# Fitting a minibinder to a helix and its neighbouring loops on a phage nuclease

This site asks a binder to do two kinds of chemistry at once. It has to cover the nonpolar side chains of a helix and an adjoining proline-rich loop, while also meeting a polar turn whose backbone groups need hydrogen-bond partners if water is pushed aside. The target is the head completion nuclease of an uncultured Caudovirales phage, and the binder is a 92-residue minibinder.

Target sequence: MSHPKPRRWIPKHPEKYKGNPTNIIARSSWEIRFLNWCDNNSGIIEYSSEEVKIPYRCGTDNRIHTYYVDFLIKIENKEGSIKTYLVEVKPAQQTIPPKYPGRQTKRYITESLAFVKNQSKWKAAESYCLDRGWIFQIITEKHLFNK

Starting binder: DEKEEYLRIIISLLDQLMDPSISRRIREFLIHVIEFILPFIINEDDFKEFKKDIDKLMKKNKDKDNKKFIKLVKKLKKKIEEELEEEEEEDQ

Binder helix 1 runs past the target's turn at G59 to N62 and reaches target L113 and V116. Binder helix 2 covers the target's loop around P97 to Q104 and its helix from Y108 to V116. Each mutant is built on the running best and compared with it. All structures and all shifts in binding come from computation, and none has been checked by experiment.

## Both binder helices against the target helix

The first mutant combines D15E, R25E, F36A and I37L, and predicted binding is much stronger. On helix 2, the ring of F36 lies against target Y100, R103, Q104, Y108 and I109, while the small A36 keeps Q104, Y108 and I109. Binder L37 and F40 now settle onto target I109, and binder P39 meets target Q104. Removing the ring may let this end of the helix sit closer, though no edit is isolated. Binder E15 gives up a hydrogen bond to target N62, and E25 leaves target I96. All four edits carry forward.

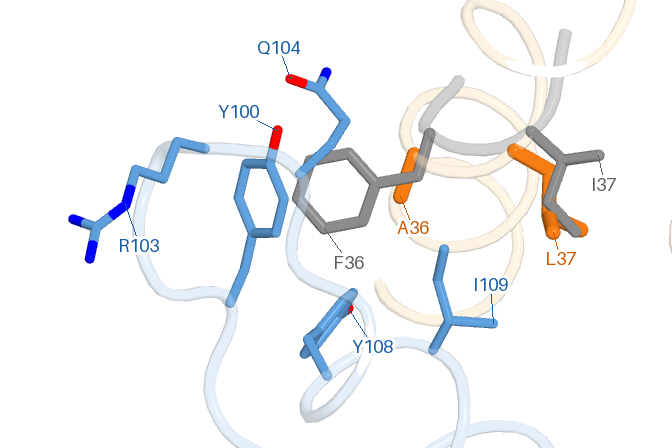
F36A and I37L beside target Y100, Q104, Y108 and I109, with old side chains gray, new ones orange and target residues blue. Throughout, dashed lines are the polar contacts of just the one model drawn; the text counts only contacts that most of the models share.

With Y6L, L13I, Q16Y and L37R, predicted affinity falls sharply. The mutant has no reliable placement on the target, so only the old contacts offer clues. Binder L13 rests on target V116, Q16 hydrogen-bonds to the target's G59 backbone, and L37 covers target I109. Putting a charged arginine against that isoleucine is one plausible cost.

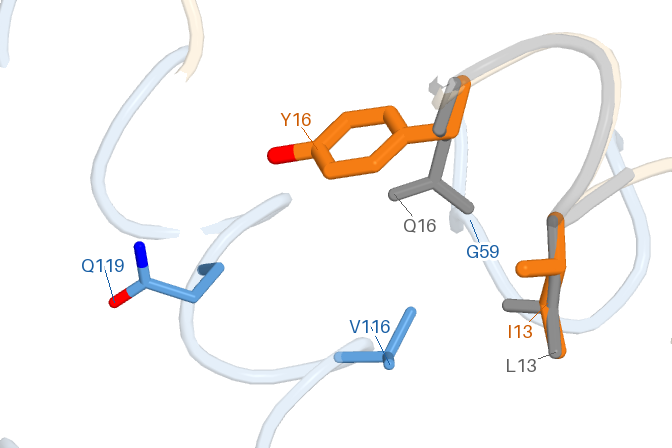
Q16Y and L13I laid onto the earlier design's pose, near target G59, V116 and Q119.

The pair S21R and F40W is predicted to bind more weakly. Binder S21, in a loop, only grazes target K123, and arginine brings a like charge close to that lysine. W40 touches target K106 and I109 just as phenylalanine does. Repulsion is a reasonable suspect, but the larger ring may contribute too.

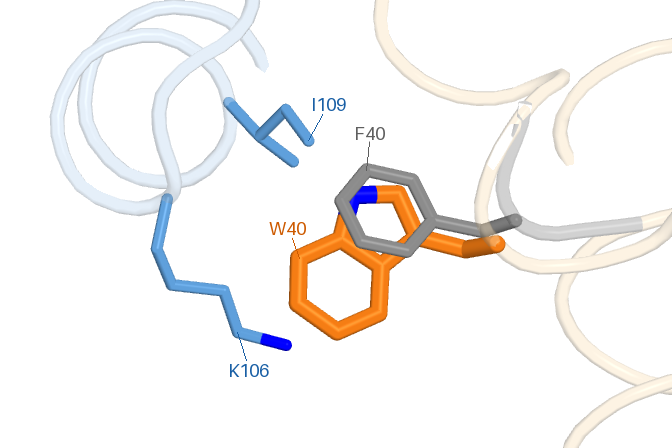
F40W next to target K106 and I109.

## Helix 1 and the polar turn

S12D with E25R makes predicted binding much weaker. Binder S12 hydrogen-bonds to the target's G59 backbone, whereas aspartate bonds to the N62 backbone and lies against target D61. Bringing two carboxylates together probably costs more than the new bond returns. Binder R25 regains its contact with target I96, which does not rescue the pair.

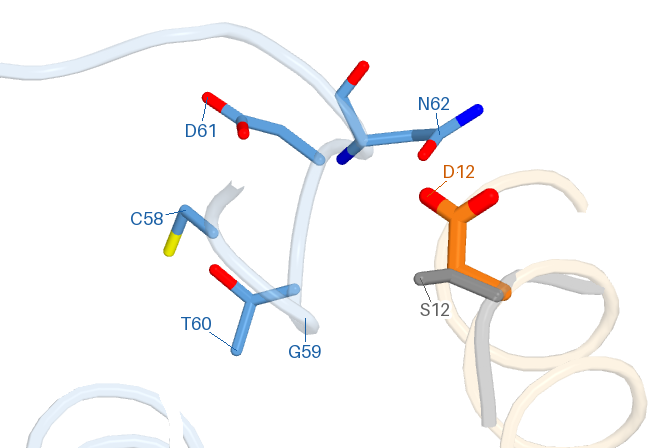
S12D at the target turn from C58 to N62.

Predicted affinity falls for S12T and L30F. Binder T12 touches target G59, T60 and N62 without serine's hydrogen bond, and F30 on helix 2 presses on target V116, which leucine hardly reaches. Extra contact need not mean a better fit: either added bulk could disturb how the helices sit.

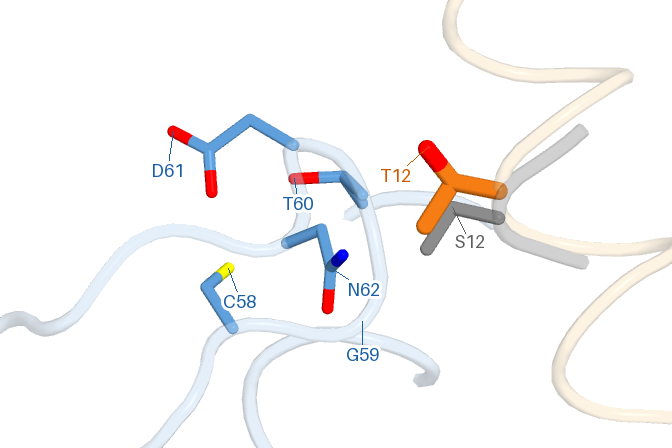
S12T beside target G59, T60, D61 and N62.

I9Y and E15Y leave predicted binding about the same. Binder Y9 keeps isoleucine's contact with target L113 and adds T60, while Y15 loses a faint touch on target N62. Binder S12 trades its hydrogen bond for contact with target T60 and D61. The salt bridge from binder D19 to target K123 goes, as does the contact of binder I26 with target F115. These losses seem either cheap or compensated, and neither edit is kept.

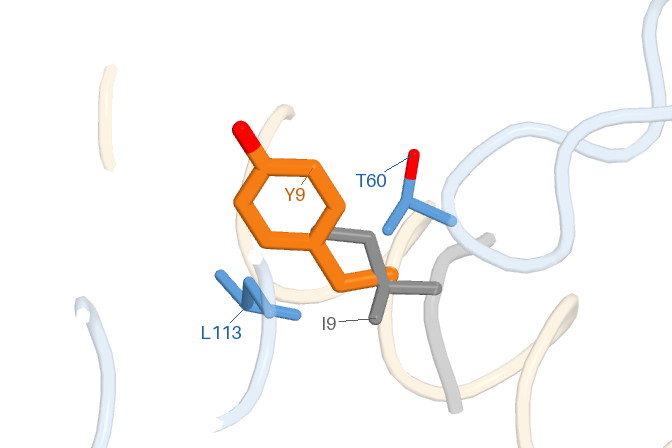
I9Y with target T60 and L113.

## The turn and the proline-rich loop

A mutant carrying S12M, L13Y, Q16P and A36L is predicted to bind far more weakly. No dependable complex emerges. The edits remove the S12 and Q16 side chains that bond to target G59, enlarge the residue over target V116, and add bulk beside target Y108. Proline also lacks the amide hydrogen that helix 1 needs, so several causes are possible.

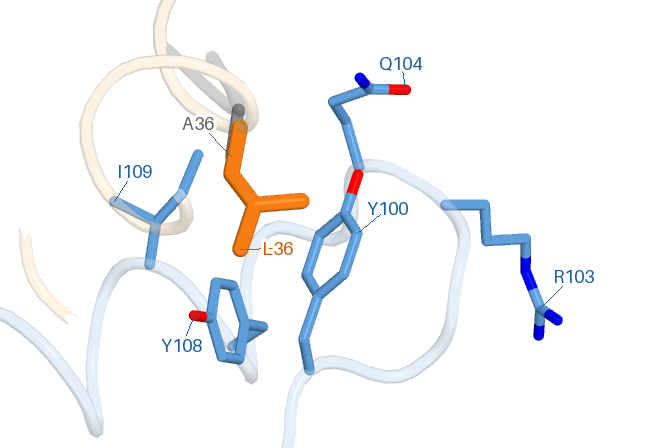
A36L overlaid on the earlier design's pose, among target Y100, Q104, Y108 and I109.

For Q16R plus A36N, predicted affinity falls steeply. Binder R16 lies against target G59 and V116 but drops glutamine's backbone bond, and S12 loses its bond too. Binder N36 gains target Y100 and leaves I109, as does F40. A polar amide may be a poor substitute for a methyl on this largely nonpolar patch, although both helices are disturbed at once.

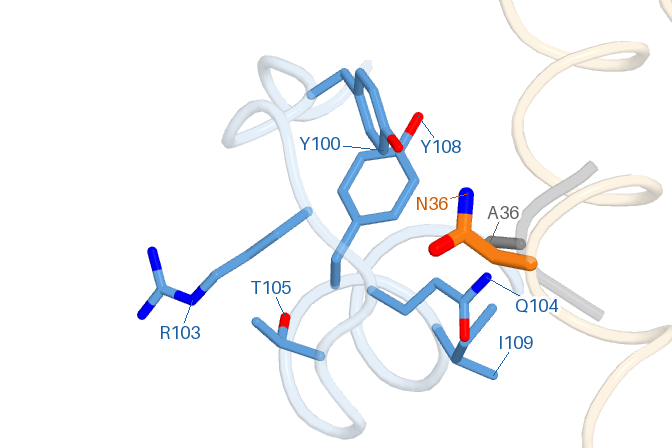
A36N among target Y100, Q104, Y108 and I109.

Combining I9A, L13W, Q16Y and F29Y gives much weaker predicted binding. The new contacts cannot be assigned with confidence. In the running best, I9 and L13 cover target L113 and V116, Q16 bonds to target G59, and F29 nestles among target P97, P98, S112, F115 and V116. Enlarging both 13 and 29 could crowd the area around V116.

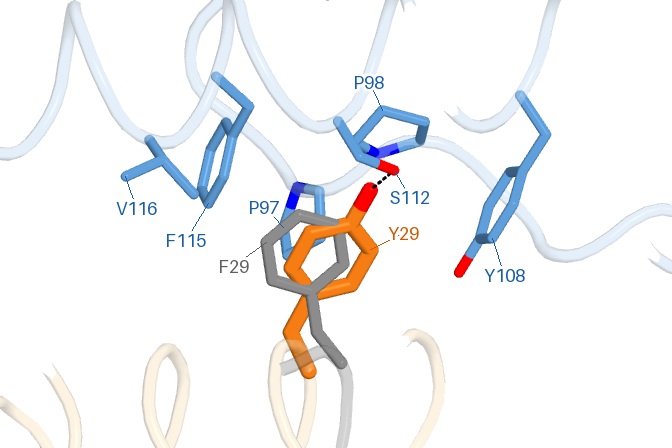
F29Y surrounded by target P97, P98, S112, F115 and V116.

## Along the target helix from K106 to V116

I9W together with F40W is predicted to bind much more weakly. The original residues cover target L113 and target K106 and I109, respectively, but the mutant finds no convincing pose. Since F40W still docks when paired with S21R, suspicion falls on the fused ring at position 9 or on the two tryptophans together.

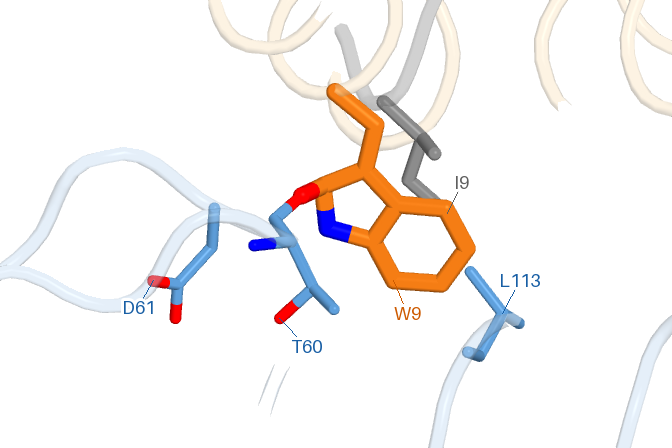
I9W near target T60, D61 and L113.

Predicted affinity holds roughly steady with Q16N and E35H. The shorter N16 still bonds to the target's G59 backbone. On helix 2, H35 hydrogen-bonds to target Y100 and Q104, where glutamate only brushes Y100, and binder S12 swaps its bond for contact with target T60 and D61. Exposed hydrogen bonds compete with water, which may explain why the new ones bring no net gain. The running best is unchanged.

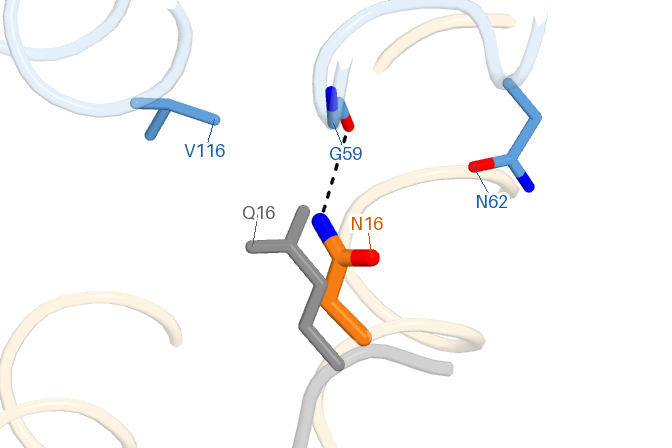
Q16N beside target G59, N62 and V116.

After E2R, I9R, Q16L and E25A, predicted binding is far weaker. There is no trustworthy pose, but the old contacts suggest a charge problem. E2R turns a salt bridge with target K106 into a potential repulsion, and I9R puts a charge where the binder covers target L113. Leucine also cannot make Q16's bond to target G59, while E25 has little contact to lose.

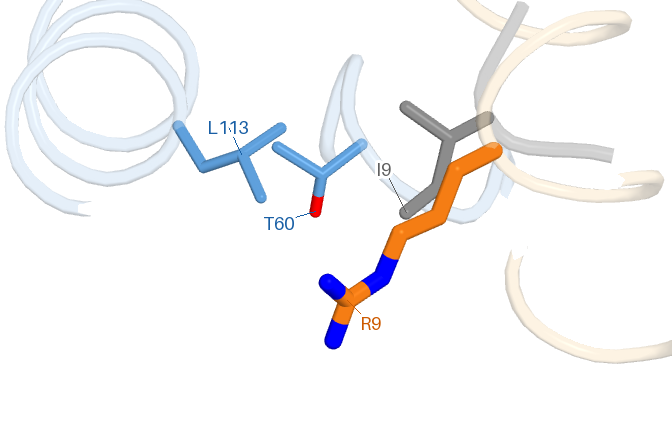
I9R next to target T60 and L113.

L13E and F29I bring a large fall in predicted affinity. The binder's position becomes uncertain here as well. Both original residues touch target V116, and F29 also bridges to the target's prolines. Burying glutamate is costly, and branched isoleucine cannot reproduce a flat ring, so either could undermine this nonpolar centre.

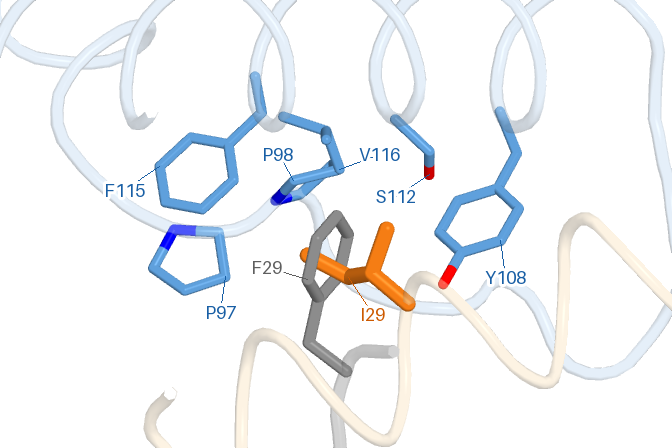
F29I among target P97, P98, S112, F115 and V116.

The mutant with I9V and Q16Y is predicted to bind about as tightly as the running best. Binder V9 still reaches target L113. Y16 replaces a hydrogen bond with packing against target G59 and V116, and binder S12 also releases G59 to lie against target T60 and D61. The bonds to G59 therefore look replaceable, and Q16Y alone is unlikely to explain the earlier losses that include it. Neither edit carries forward.

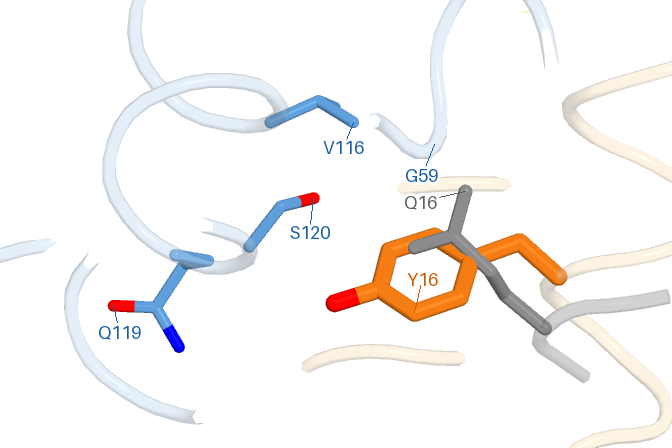
Q16Y near target G59, V116, Q119 and S120.

With I9A and F40Y, predicted affinity rises. Binder A9 gives up target L113, and its backbone hydrogen-bonds to the backbone of target T60, which suggests that a small side chain lets helix 1 approach the turn. Y40 keeps phenylalanine's contacts with target K106 and I109. Binder Y6 gains target I109, and R8 gains target D61 despite nearing the like charge of target R63. Binder D19 and I26 lose their links to target K123 and F115. The credit cannot be divided, and both edits join the running best.

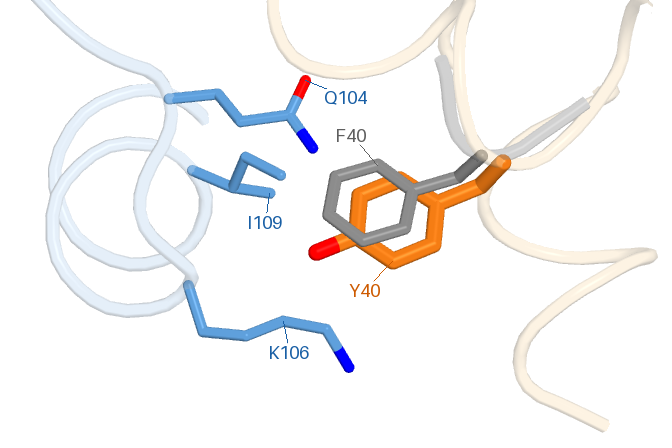
F40Y beside target Q104, K106 and I109.

## Helix 2 around target S112

Q16L, I26S, V33I and L72V make predicted binding weaker. Binder L16 touches target G59 without a hydrogen bond, and I33 keeps target S112 but loses Y108. Binder R8 leaves target D61, and E15 loses the bond to target N62 that it makes in the running best, although S12 gains one to that residue's backbone. Binder positions 26 and 72 have little or no contact either way, so the cost more plausibly arises at 16 or 33.

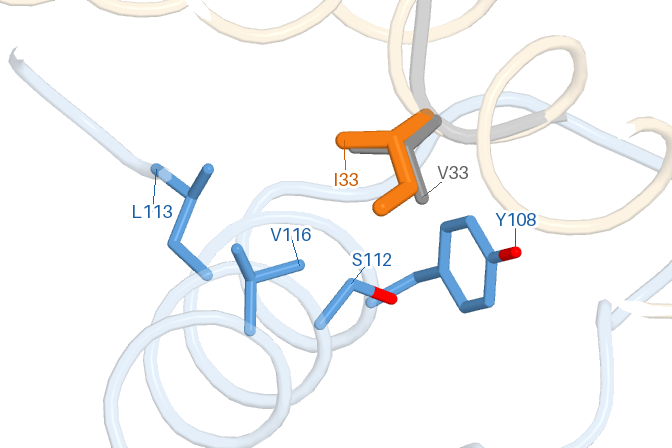
V33I with target Y108, S112, L113 and V116.

For E15L and F29Y, predicted affinity falls a long way. Binder L15 loses the hydrogen bond to target N62. Y29 stays against the target's prolines and F115 and bonds to the S112 backbone, but it leaves V116, and binder V33 leaves target Y108. The hydroxyl may shift the ring out of a snug fit, though E15L could share the blame.

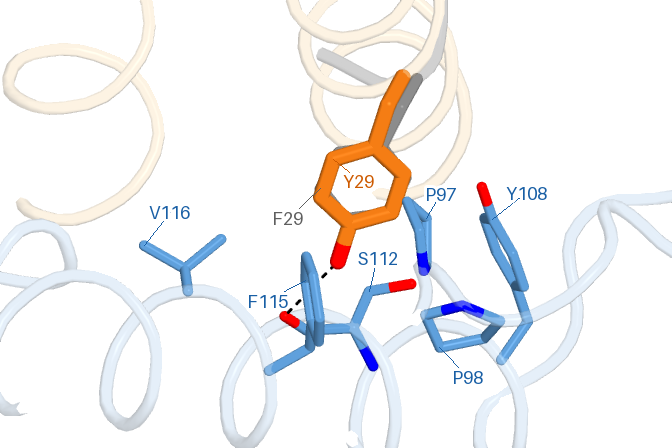
F29Y amid target P97, P98, Y108, S112, F115 and V116.

The combination of R8H, L13I, F29Y and V33A is predicted to bind far more weakly. It yields no well-defined complex. In the running best, R8 lies against target D61 and R63, L13 and F29 share target V116, and V33 meets target Y108 and S112. Reshaping so much central packing probably spoils the fit, but no single cause can be picked out.

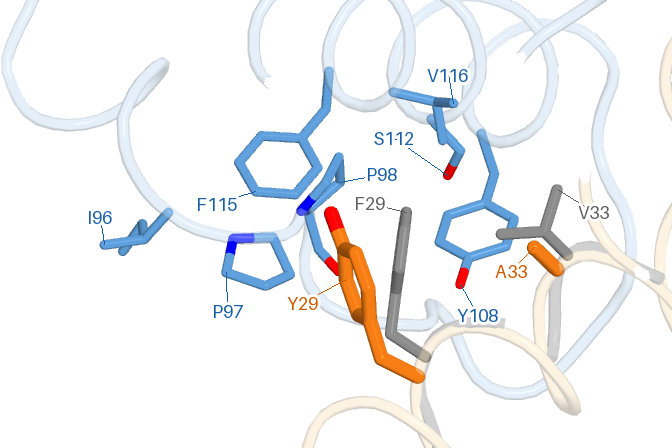
F29Y and V33A placed on the earlier design's pose, near target P97, P98, Y108, S112, F115 and V116.

## The whole interface

The best design overall carries I9A, D15E, R25E, F36A, I37L and F40Y. Its modelled interface is confident, and its predicted binding is much stronger than that of the start.

Final binder: DEKEEYLRAIISLLEQLMDPSISREIREFLIHVIEALLPYIINEDDFKEFKKDIDKLMKKNKDKDNKKFIKLVKKLKKKIEEELEEEEEEDQ

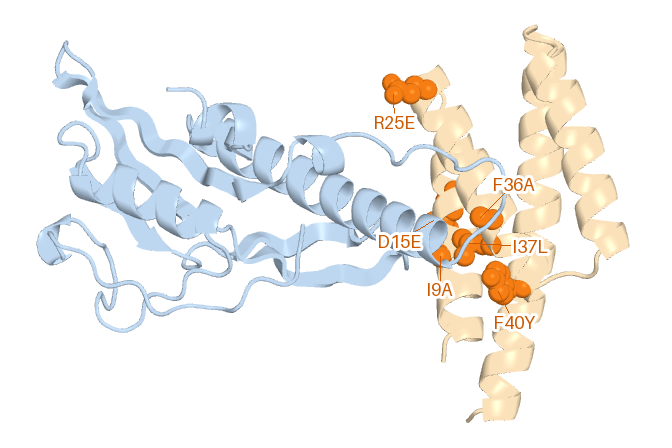
The whole final complex, with the target pale blue, the binder pale orange and side chains that differ from the start as orange spheres.

The predictions favor a nonpolar centre, with binder F29 between the target's prolines and helix, L13 on target V116, and V33 on target Y108 and S112. Every mutant that alters 13 or 29 has much weaker predicted binding, although each carries other edits too. Around target I109, the favored set is a small A36, an aliphatic L37 and aromatic Y6 and Y40, with binder E2 pairing with target K106 nearby.

At the polar turn, the predictions favor small residues, alanine at binder position 9 and serine at 12, with E15 and Q16 offering hydrogen bonds to target N62 and G59. Position 16 has some latitude, since mutants with asparagine or tyrosine there can hold their predicted affinity.

As inferences from combined edits, the predictions argue against charges facing target I109, L113 or V116, an acid beside target D61, and arginine beside target K123. They also disfavor tryptophan at binder positions 9 and 40, extra bulk at 12 and 36, and a hydroxyl on the ring at 29.